Reading the interface of a minibinder against a sulfate-binding protein

The target is a bacterial sulfate ABC transporter substrate-binding protein: MTILRKCLCALPKLGPGFVSLLALSISTWAQGNVTTIRVGAFPNITHAQAMVGKANGWFDKAMGPNVKVQWTSFNAGPSAIEALFAGAIDMTYVGPNPAINGYVRSNGEALRVVAGAASGGASLIVRNDAGIQGPQDFHGKRVASPQFGNTQDVALRNWLKKNGLKTNDKGGDVQIVPMANPDQLTLFLKKDLDAAWAPEPWATRLIHEGNGRIFVDERSLWPNGQFVIGLLVVNNKFLKAHPDLVKNWIRAHIELSDWINAHPAEAKKLLNEQIQRETNKALPADVLNEAFSRLQITYDPLHSALNTAAQQAFEDGFLGRQMPDLSGLYDLTLLNQVLAEKKRKAMQ

The starting design is an 89-residue minibinder: MSIEIDEAALDGSDKAVFDLFVKLNVFAYRLLEKIMGEGDFEVLESLEDFVDRLERIFPKVPPEYKSLFRVMIEVLRAYARILRYERDQ

Co-folded model of the target and the binder:
Amino acid sequence: MTILRKCLCALPKLGPGFVSLLALSISTWAQGNVTTIRVGAFPNITHAQAMVGKANGWFDKAMGPNVKVQWTSFNAGPSAIEALFAGAIDMTYVGPNPAINGYVRSNGEALRVVAGAASGGASLIVRNDAGIQGPQDFHGKRVASPQFGNTQDVALRNWLKKNGLKTNDKGGDVQIVPMANPDQLTLFLKKDLDAAWAPEPWATRLIHEGNGRIFVDERSLWPNGQFVIGLLVVNNKFLKAHPDLVKNWIRAHIELSDWINAHPAEAKKLLNEQIQRETNKALPADVLNEAFSRLQITYDPLHSALNTAAQQAFEDGFLGRQMPDLSGLYDLTLLNQVLAEKKRKAMQ
Amino acid sequence: MSIEIDEAALDGSDKAVFDLFVKLNVFAYRLLEKIMGEGDFEVLESLEDFVDRLERIFPKVPPEYKSLFRVMIEVLRAYARILRYERDQ
Repeated sequence: MTILRKCLCALPKLGPGFVSLLALSISTWAQGNVTTIRVGAFPNITHAQAMVGKANGWFDKAMGPNVKVQWTSFNAGPSAIEALFAGAIDMTYVGPNPAINGYVRSNGEALRVVAGAASGGASLIVRNDAGIQGPQDFHGKRVASPQFGNTQDVALRNWLKKNGLKTNDKGGDVQIVPMANPDQLTLFLKKDLDAAWAPEPWATRLIHEGNGRIFVDERSLWPNGQFVIGLLVVNNKFLKAHPDLVKNWIRAHIELSDWINAHPAEAKKLLNEQIQRETNKALPADVLNEAFSRLQITYDPLHSALNTAAQQAFEDGFLGRQMPDLSGLYDLTLLNQVLAEKKRKAMQ
Repeated sequence: MSIEIDEAALDGSDKAVFDLFVKLNVFAYRLLEKIMGEGDFEVLESLEDFVDRLERIFPKVPPEYKSLFRVMIEVLRAYARILRYERDQ
């Protein structure tokens, strides 16, 4: 049934019964053609557009009454990418390494990066009493990343290699242990974990609650302190079939990114309320403020930084025997159309 | 390719359980590197079998370590499905 909207036809001279009948008929909406857009995200501050947008209905309003927004929460990048491959979701917010890997594993067919979402927001944290003052003190240490092959795992492995350190899976003595961020905090407190390469807010929580300090702010390893931590990724078949839906989402995404940056206090409040709804645990205000200060919400995909992240993933053995051709990974056409409508510079 | 899983460690100390978790992750990395890094898709069935074995031991994991093992299993299952999709193309 197509969407039925009550058209208030003029009732200029009508008896009491006609007015009453028309008033009753005002609510005779038939459900029209409703298209569902299925979107993945993580309940975390690095997915701020999704968290704020869920909290205040931003995307529901922007997409209009004929589009139903259906969210799926994930806790791991490979899970979101698998769901995208399976056609269980149409788009997702996700880290760069799962996106690059998914592109490579599908021979460039399954997905496109259509916008950026977040920059920064990850650090190598060491436990203050672990005896770590320089890179060579990592010998014999246990170091966590959030999960195998995610953005922080790749960064950790690259950093260790650049410092002449070998991991246990490569015959060395640095033990890399992928584990969920809450478990990293637990093991810090037990002194069973010496360091972690963690995204915010977990990096800040390790500092405040885990007796840790920043050993490397990852921003210090990148030109202008800019590295990709979040992207907006679309199933390629969905992109080709529904470019108008994707463009409308990108418009809302740009506007929400602008709103978050213009209203950081309210944005953080809404974000934290949504995190509490999804995880049953809000962040303390001081943790949220400090963590968010190391993160930048943006729609800029940071193309140069993403290419560097891909090279790191390749060097770590995640992308095959030869550096893959990533020239088709980005499809910024719709992003640049929206930017042109807003009189803004195109993204490269 | 396979690994012997020391299930007796799951009844042991916290250190024994955690050391088992680390060993399982090292083996998982080797499987994934062979498939994704070296293109050795003959190892894919070994990865799938490994994840199935982890699912079978999961009920024996002590409560305080279930989160660690659950996340490991979920990630490895997702990779196995992604790699199966690639091979079937």

The binder meets the site with two helices. Helix 2 runs from the target's Arg142, Val177 and Met179, past Phe148, Arg157 and Asp169, to a loop around Phe318. Helix 4 covers the target's Asp183, Pro78, Glu82 and Phe85, and both helices reach Arg105. All structures and outcomes here are computer predictions, with nothing measured. Each trial mutates the binder and is compared with the incumbent, the best design so far.

Trial 1 is Y29L+G37Q. Tyr29 lies against the target's Phe148, Arg157, Asp169 and Lys170 and hydrogen-bonds to the Asp316 backbone, while Gly37 makes backbone hydrogen bonds with the target's Gly317 and Arg321. The variant is a poorer predicted binder. Leu29 keeps only Phe148, and Gln37 touches Gly317 without either backbone bond. Both positions lose polar contacts, so either could be responsible.

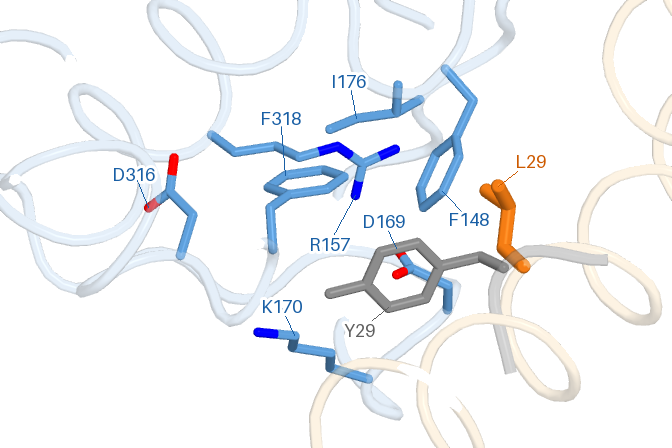
Y29L, with the old side chain gray, the new one orange and the target's residues blue, including Phe148, Arg157 and Asp169. Each close-up shows one of several predicted models, with close polar atoms joined by dashes; a bond that most other predictions lack is treated as absent in the text.

Trial 2, Y29N+E86R, replaces the same tyrosine along with Glu86, which forms a salt bridge with the target's Arg105. The modelled interface deteriorates. Asn29 reaches only the target's Phe148, and Arg86 finds no lasting partner. Asparagine may be too short for the polar groups nearby, and arginine cannot pair with Arg105 as an acid does, but the two effects are not separated.

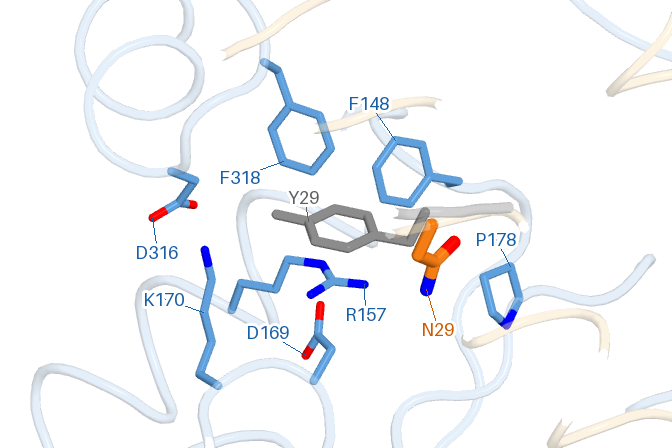
Y29N beside the target's Phe148, Arg157, Asp169 and Lys170.

Trial 3 is Y29Q alone, again removing the ring that lies among the target's Phe148, Arg157, Asp169 and Lys170. This is predicted to be advantageous, and the variant becomes the incumbent. Gln29 stays against Phe148 and hydrogen-bonds to the target's Arg157 and Ile176 backbone. Glutamine probably suits the spot because it has the amide that leucine lacks and one more methylene of reach than asparagine.

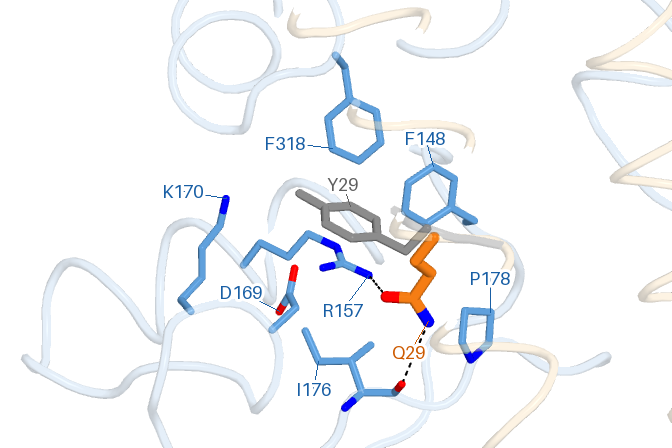
Y29Q with the target's Phe148, Arg157 and Ile176.

Trial 4 is E33H+I82M. Glu33 forms a salt bridge with the target's Lys170 but also sits near the like-charged Asp169. Ile82 contacts the target's Pro78, Ile81, Glu82, Phe85 and Arg105. The pair is predicted to stabilize the complex, and both mutations are carried forward with Y29Q.

His33 hydrogen-bonds to Asp169 and rests against the target's Phe148, Lys170 and Phe318, while Met82 keeps Glu82, Phe85 and Arg105. The binder's Arg30 gains a hydrogen bond to the target's Asn168 backbone, and its Arg81 a salt bridge to Glu82. Trading charge repulsion for a hydrogen bond is a plausible explanation, though neither mutation can be credited alone.

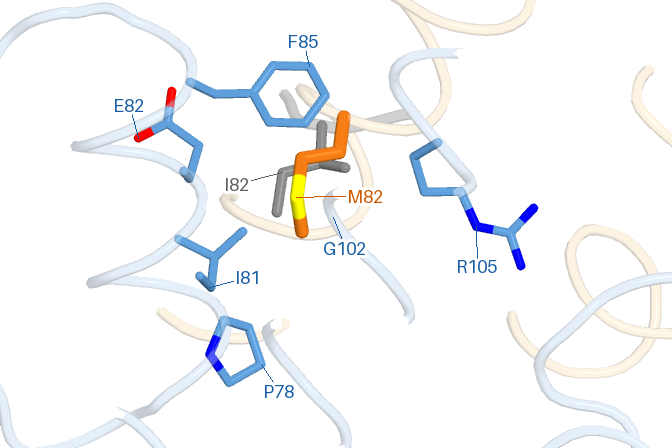
I82M among the target's Pro78, Ile81, Glu82, Phe85 and Arg105.

Trial 5, L32A+E86D, shortens two side chains: Leu32, which leans on the target's Phe148, and Glu86, the partner of its Arg105. The result is a much poorer predicted binder. Ala32 still touches Phe148 and Asp86 still pairs with Arg105, although the binder's Arg81 loses its salt bridge. The contacts hardly explain so large a drop. Less burial of Phe148 or a strained salt bridge might contribute.

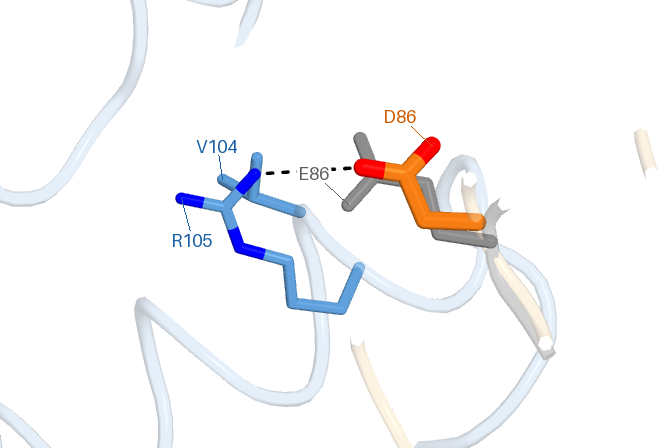
E86D next to the target's Val104 and Arg105.

Trial 6 is V71S+Y85R. Val71 only grazes the target's Ala180, and Tyr85 rests on the target's Phe85 and Ser106. The changes are predicted to be tolerated, with no clear gain, so the incumbent stays. Ser71 remains peripheral. Arg85 contacts Phe85 and Ala86 and forms a salt bridge with the target's Glu82, while the binder's Arg81 loses its own bridge to that residue. One ion pair may simply replace another.

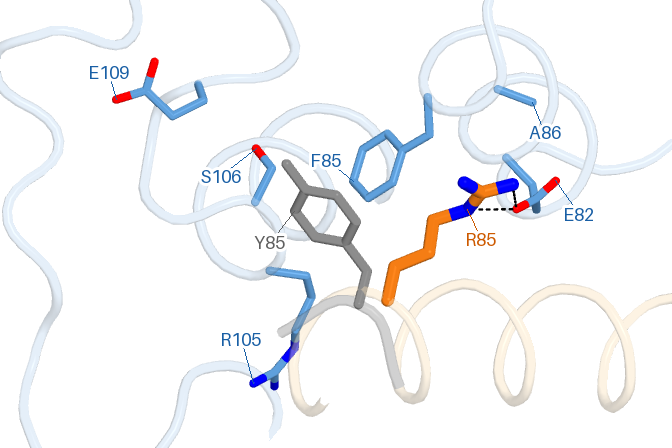
Y85R with the target's Glu82, Phe85, Ala86 and Ser106.

Trial 7 is E38D, at a residue whose backbone hydrogen-bonds to the target's Arg321. The mutation is predicted to be harmless, but it is not kept. Asp38 has only a faint contact with Arg321, and the binder's Val75 picks up the target's Pro78. The length of this acidic side chain seems to matter little.

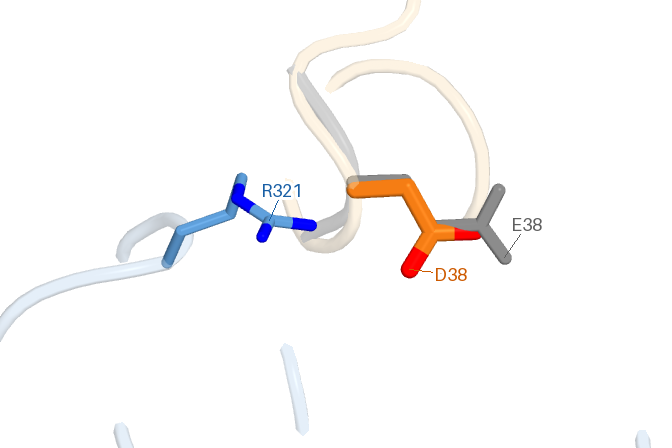
E38D beside the target's Arg321.

Trial 8 is F18K+M36L. Phe18 sits among the target's Arg142, Met179, Leu187 and Asp192. Met36 lies against the target's Arg105 and Phe318 and shares a backbone hydrogen bond with Gly320. The modelled interface deteriorates sharply. Lys18 makes a salt bridge with Asp192 but gives up the rest of the patch, whereas Leu36 keeps methionine's partners. That points to lost hydrophobic contact at position 18, though leucine's branched shape could also carry a cost.

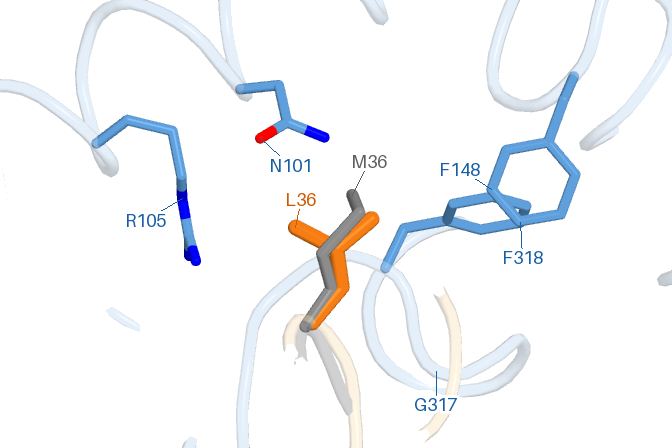
M36L near the target's Arg105, Phe148 and Phe318.

Trial 9, Q29Y, restores the original tyrosine. In the incumbent, Gln29 touches the target's Phe148 and Asp169 and hydrogen-bonds to Arg157 and the Ile176 backbone. The reversion is predicted to be harmful. Tyr29 makes broad contact and bonds to the target's Arg157 and Asp316 backbone, but the Ile176 bond is gone. The binder's Val26 and Arg30 also let go of Asn168, and its His33 leaves Phe148. Since both side chains bond to Arg157 here, glutamine's advantage more likely lies in reaching Ile176 and leaving room for its neighbours.

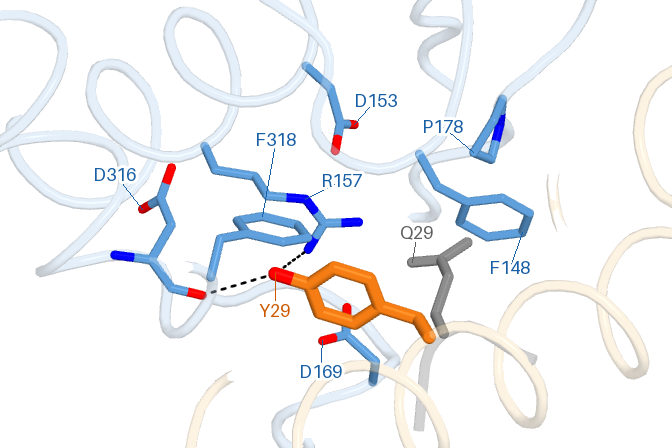
Q29Y among the target's Phe148, Arg157, Asp169, Asp316 and Phe318.

Trial 10 is H33Y+M36F. His33 bonds to the target's Asp169 and touches Phe148, Lys170 and Phe318, while Met36 spans the target's Arg105 and Phe318. The pair is predicted to destabilize the complex severely. Tyr33 bonds to the target's Arg157 and Asp316 backbone but leaves Asp169 and Lys170. Phe36 retains only the backbone bond with the target's Gly320. Two larger rings a helical turn apart may fit poorly here, with the share of each unknown.

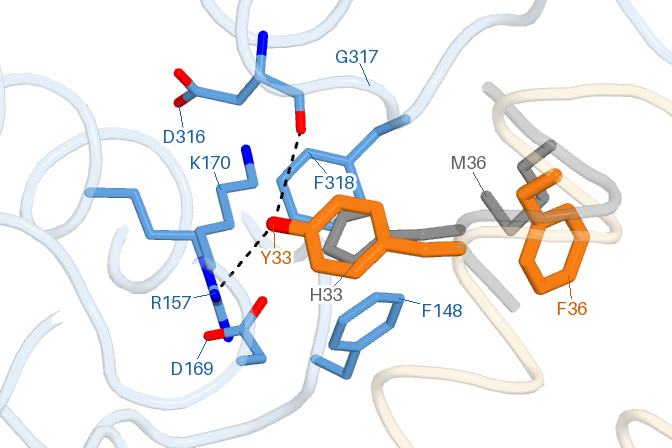
H33Y+M36F with the target's Phe148, Arg157, Asp169, Asp316 and Phe318.

Trial 11 is M36E alone, putting an acid where methionine meets the target's Arg105 and Phe318. It is predicted to be very damaging. Glu36 forms a salt bridge with Arg105 and keeps the Phe318 contact and the backbone bond, while the binder's Val26 and Arg30 lose the target's Asn168. A likely reason is that stripping water from a carboxylate beside an aromatic ring costs more than the ion pair returns.

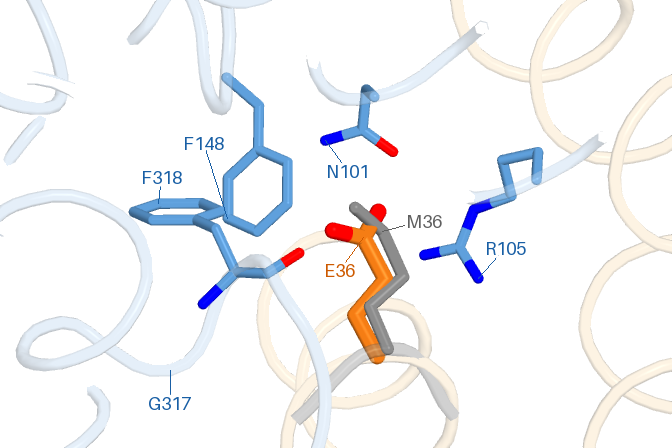
M36E near the target's Asn101, Arg105 and Phe318.

Trial 12 is E38L+L68F. Glu38 bonds through its backbone to the target's Arg321, and Leu68 nestles against the target's Met179, Asp183 and Leu187. This variant is a far poorer predicted binder. Leu38 preserves the backbone bond, while Phe68 loses Met179. The ring may fit this patch badly, or removing an acid near Arg321 may matter, and the trial cannot distinguish them.

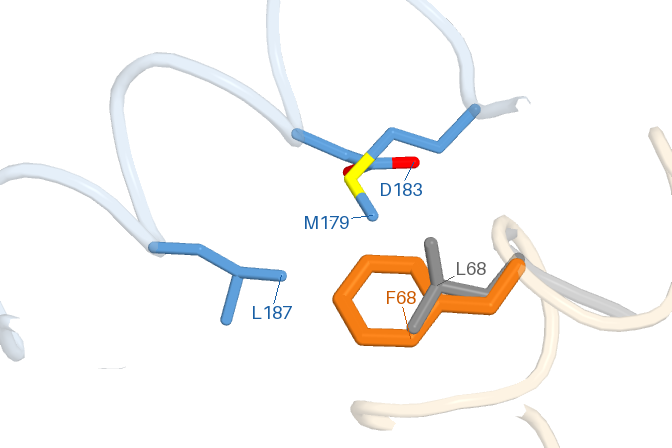
L68F against the target's Met179, Asp183 and Leu187.

Trial 13 is N25R+G37V. Asn25 lightly brushes the target's Ile176 and Pro178, and Gly37 shares a backbone hydrogen bond with the target's Gly317. The combination is predicted to be highly damaging. The variant cannot be placed reliably on the target, so there are no new contacts to interpret. Valine may obstruct the close backbone approach that glycine allows, which would fit the bonds lost with G37Q, but the bulky Arg25 could also be responsible.

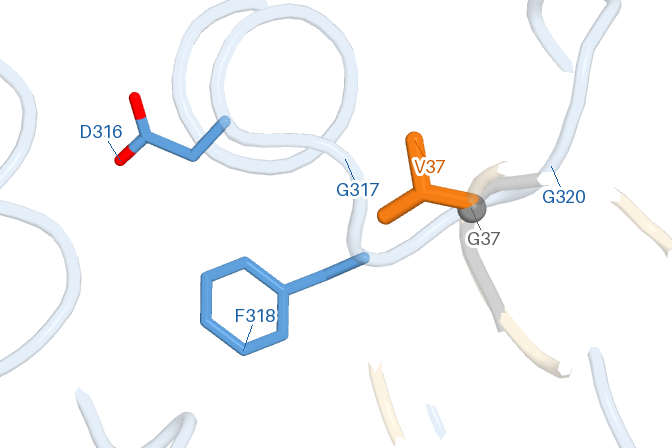
G37V, with the variant laid onto the incumbent's pose, beside the target's Asp316, Gly317, Phe318 and Gly320.

Trial 14 is V71Q+M82L. Val71 has its marginal contact with the target's Ala180, and Met82 touches the target's Glu82, Phe85 and Arg105. The modelled interface is about as good as before, and the incumbent stays. Gln71 meets the target's Met179 and Ala180 and bonds to its Pro146 backbone. Leu82 contacts the target's Ile81 and Phe85, and the binder's Arg81 loses its salt bridge. Gains and losses may cancel, or both positions may be permissive.

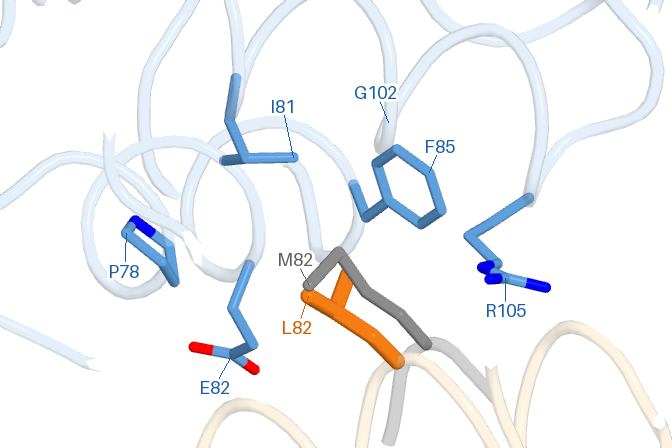
M82L among the target's Ile81, Glu82, Phe85 and Arg105.

The best design overall comes from trial 4. It carries Y29Q+E33H+I82M and is a far better predicted binder than the start: MSIEIDEAALDGSDKAVFDLFVKLNVFAQRLLHKIMGEGDFEVLESLEDFVDRLERIFPKVPPEYKSLFRVMIEVLRAYARMLRYERDQ

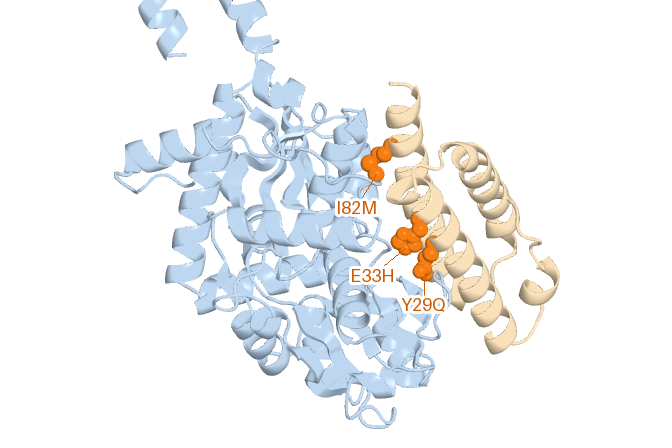
The whole final complex, with the target pale blue, the binder pale orange and the side chains changed by Y29Q+E33H+I82M as orange spheres.

For this target, the predictions favor a helix that covers Phe148 and Phe318 while satisfying the polar groups around them. On the binder, that means glutamine at 29 to reach the target's Arg157 and Ile176 backbone, and a flexible nonpolar methionine at 36. Those preferences have support from single mutations. Paired mutations suggest histidine at 33 facing the target's Asp169, leucine at 32, glycine at 37 against the loop backbone, Phe18 and Leu68 over the target's Met179 and Leu187, and glutamate at 86 for its Arg105. Binder positions 71, 82 and 85 appear more forgiving, and 38 accepts either acid.

The predictions disfavor an acid at 36 and tyrosine in place of Gln29. Less certainly, they disfavor larger rings at 33, 36 and 68, a side chain at 37, trimming at 32 and 86, and positive charge at 18 or 86. A new salt bridge does not by itself make a better predicted binder, especially where it replaces a hydrophobic side chain.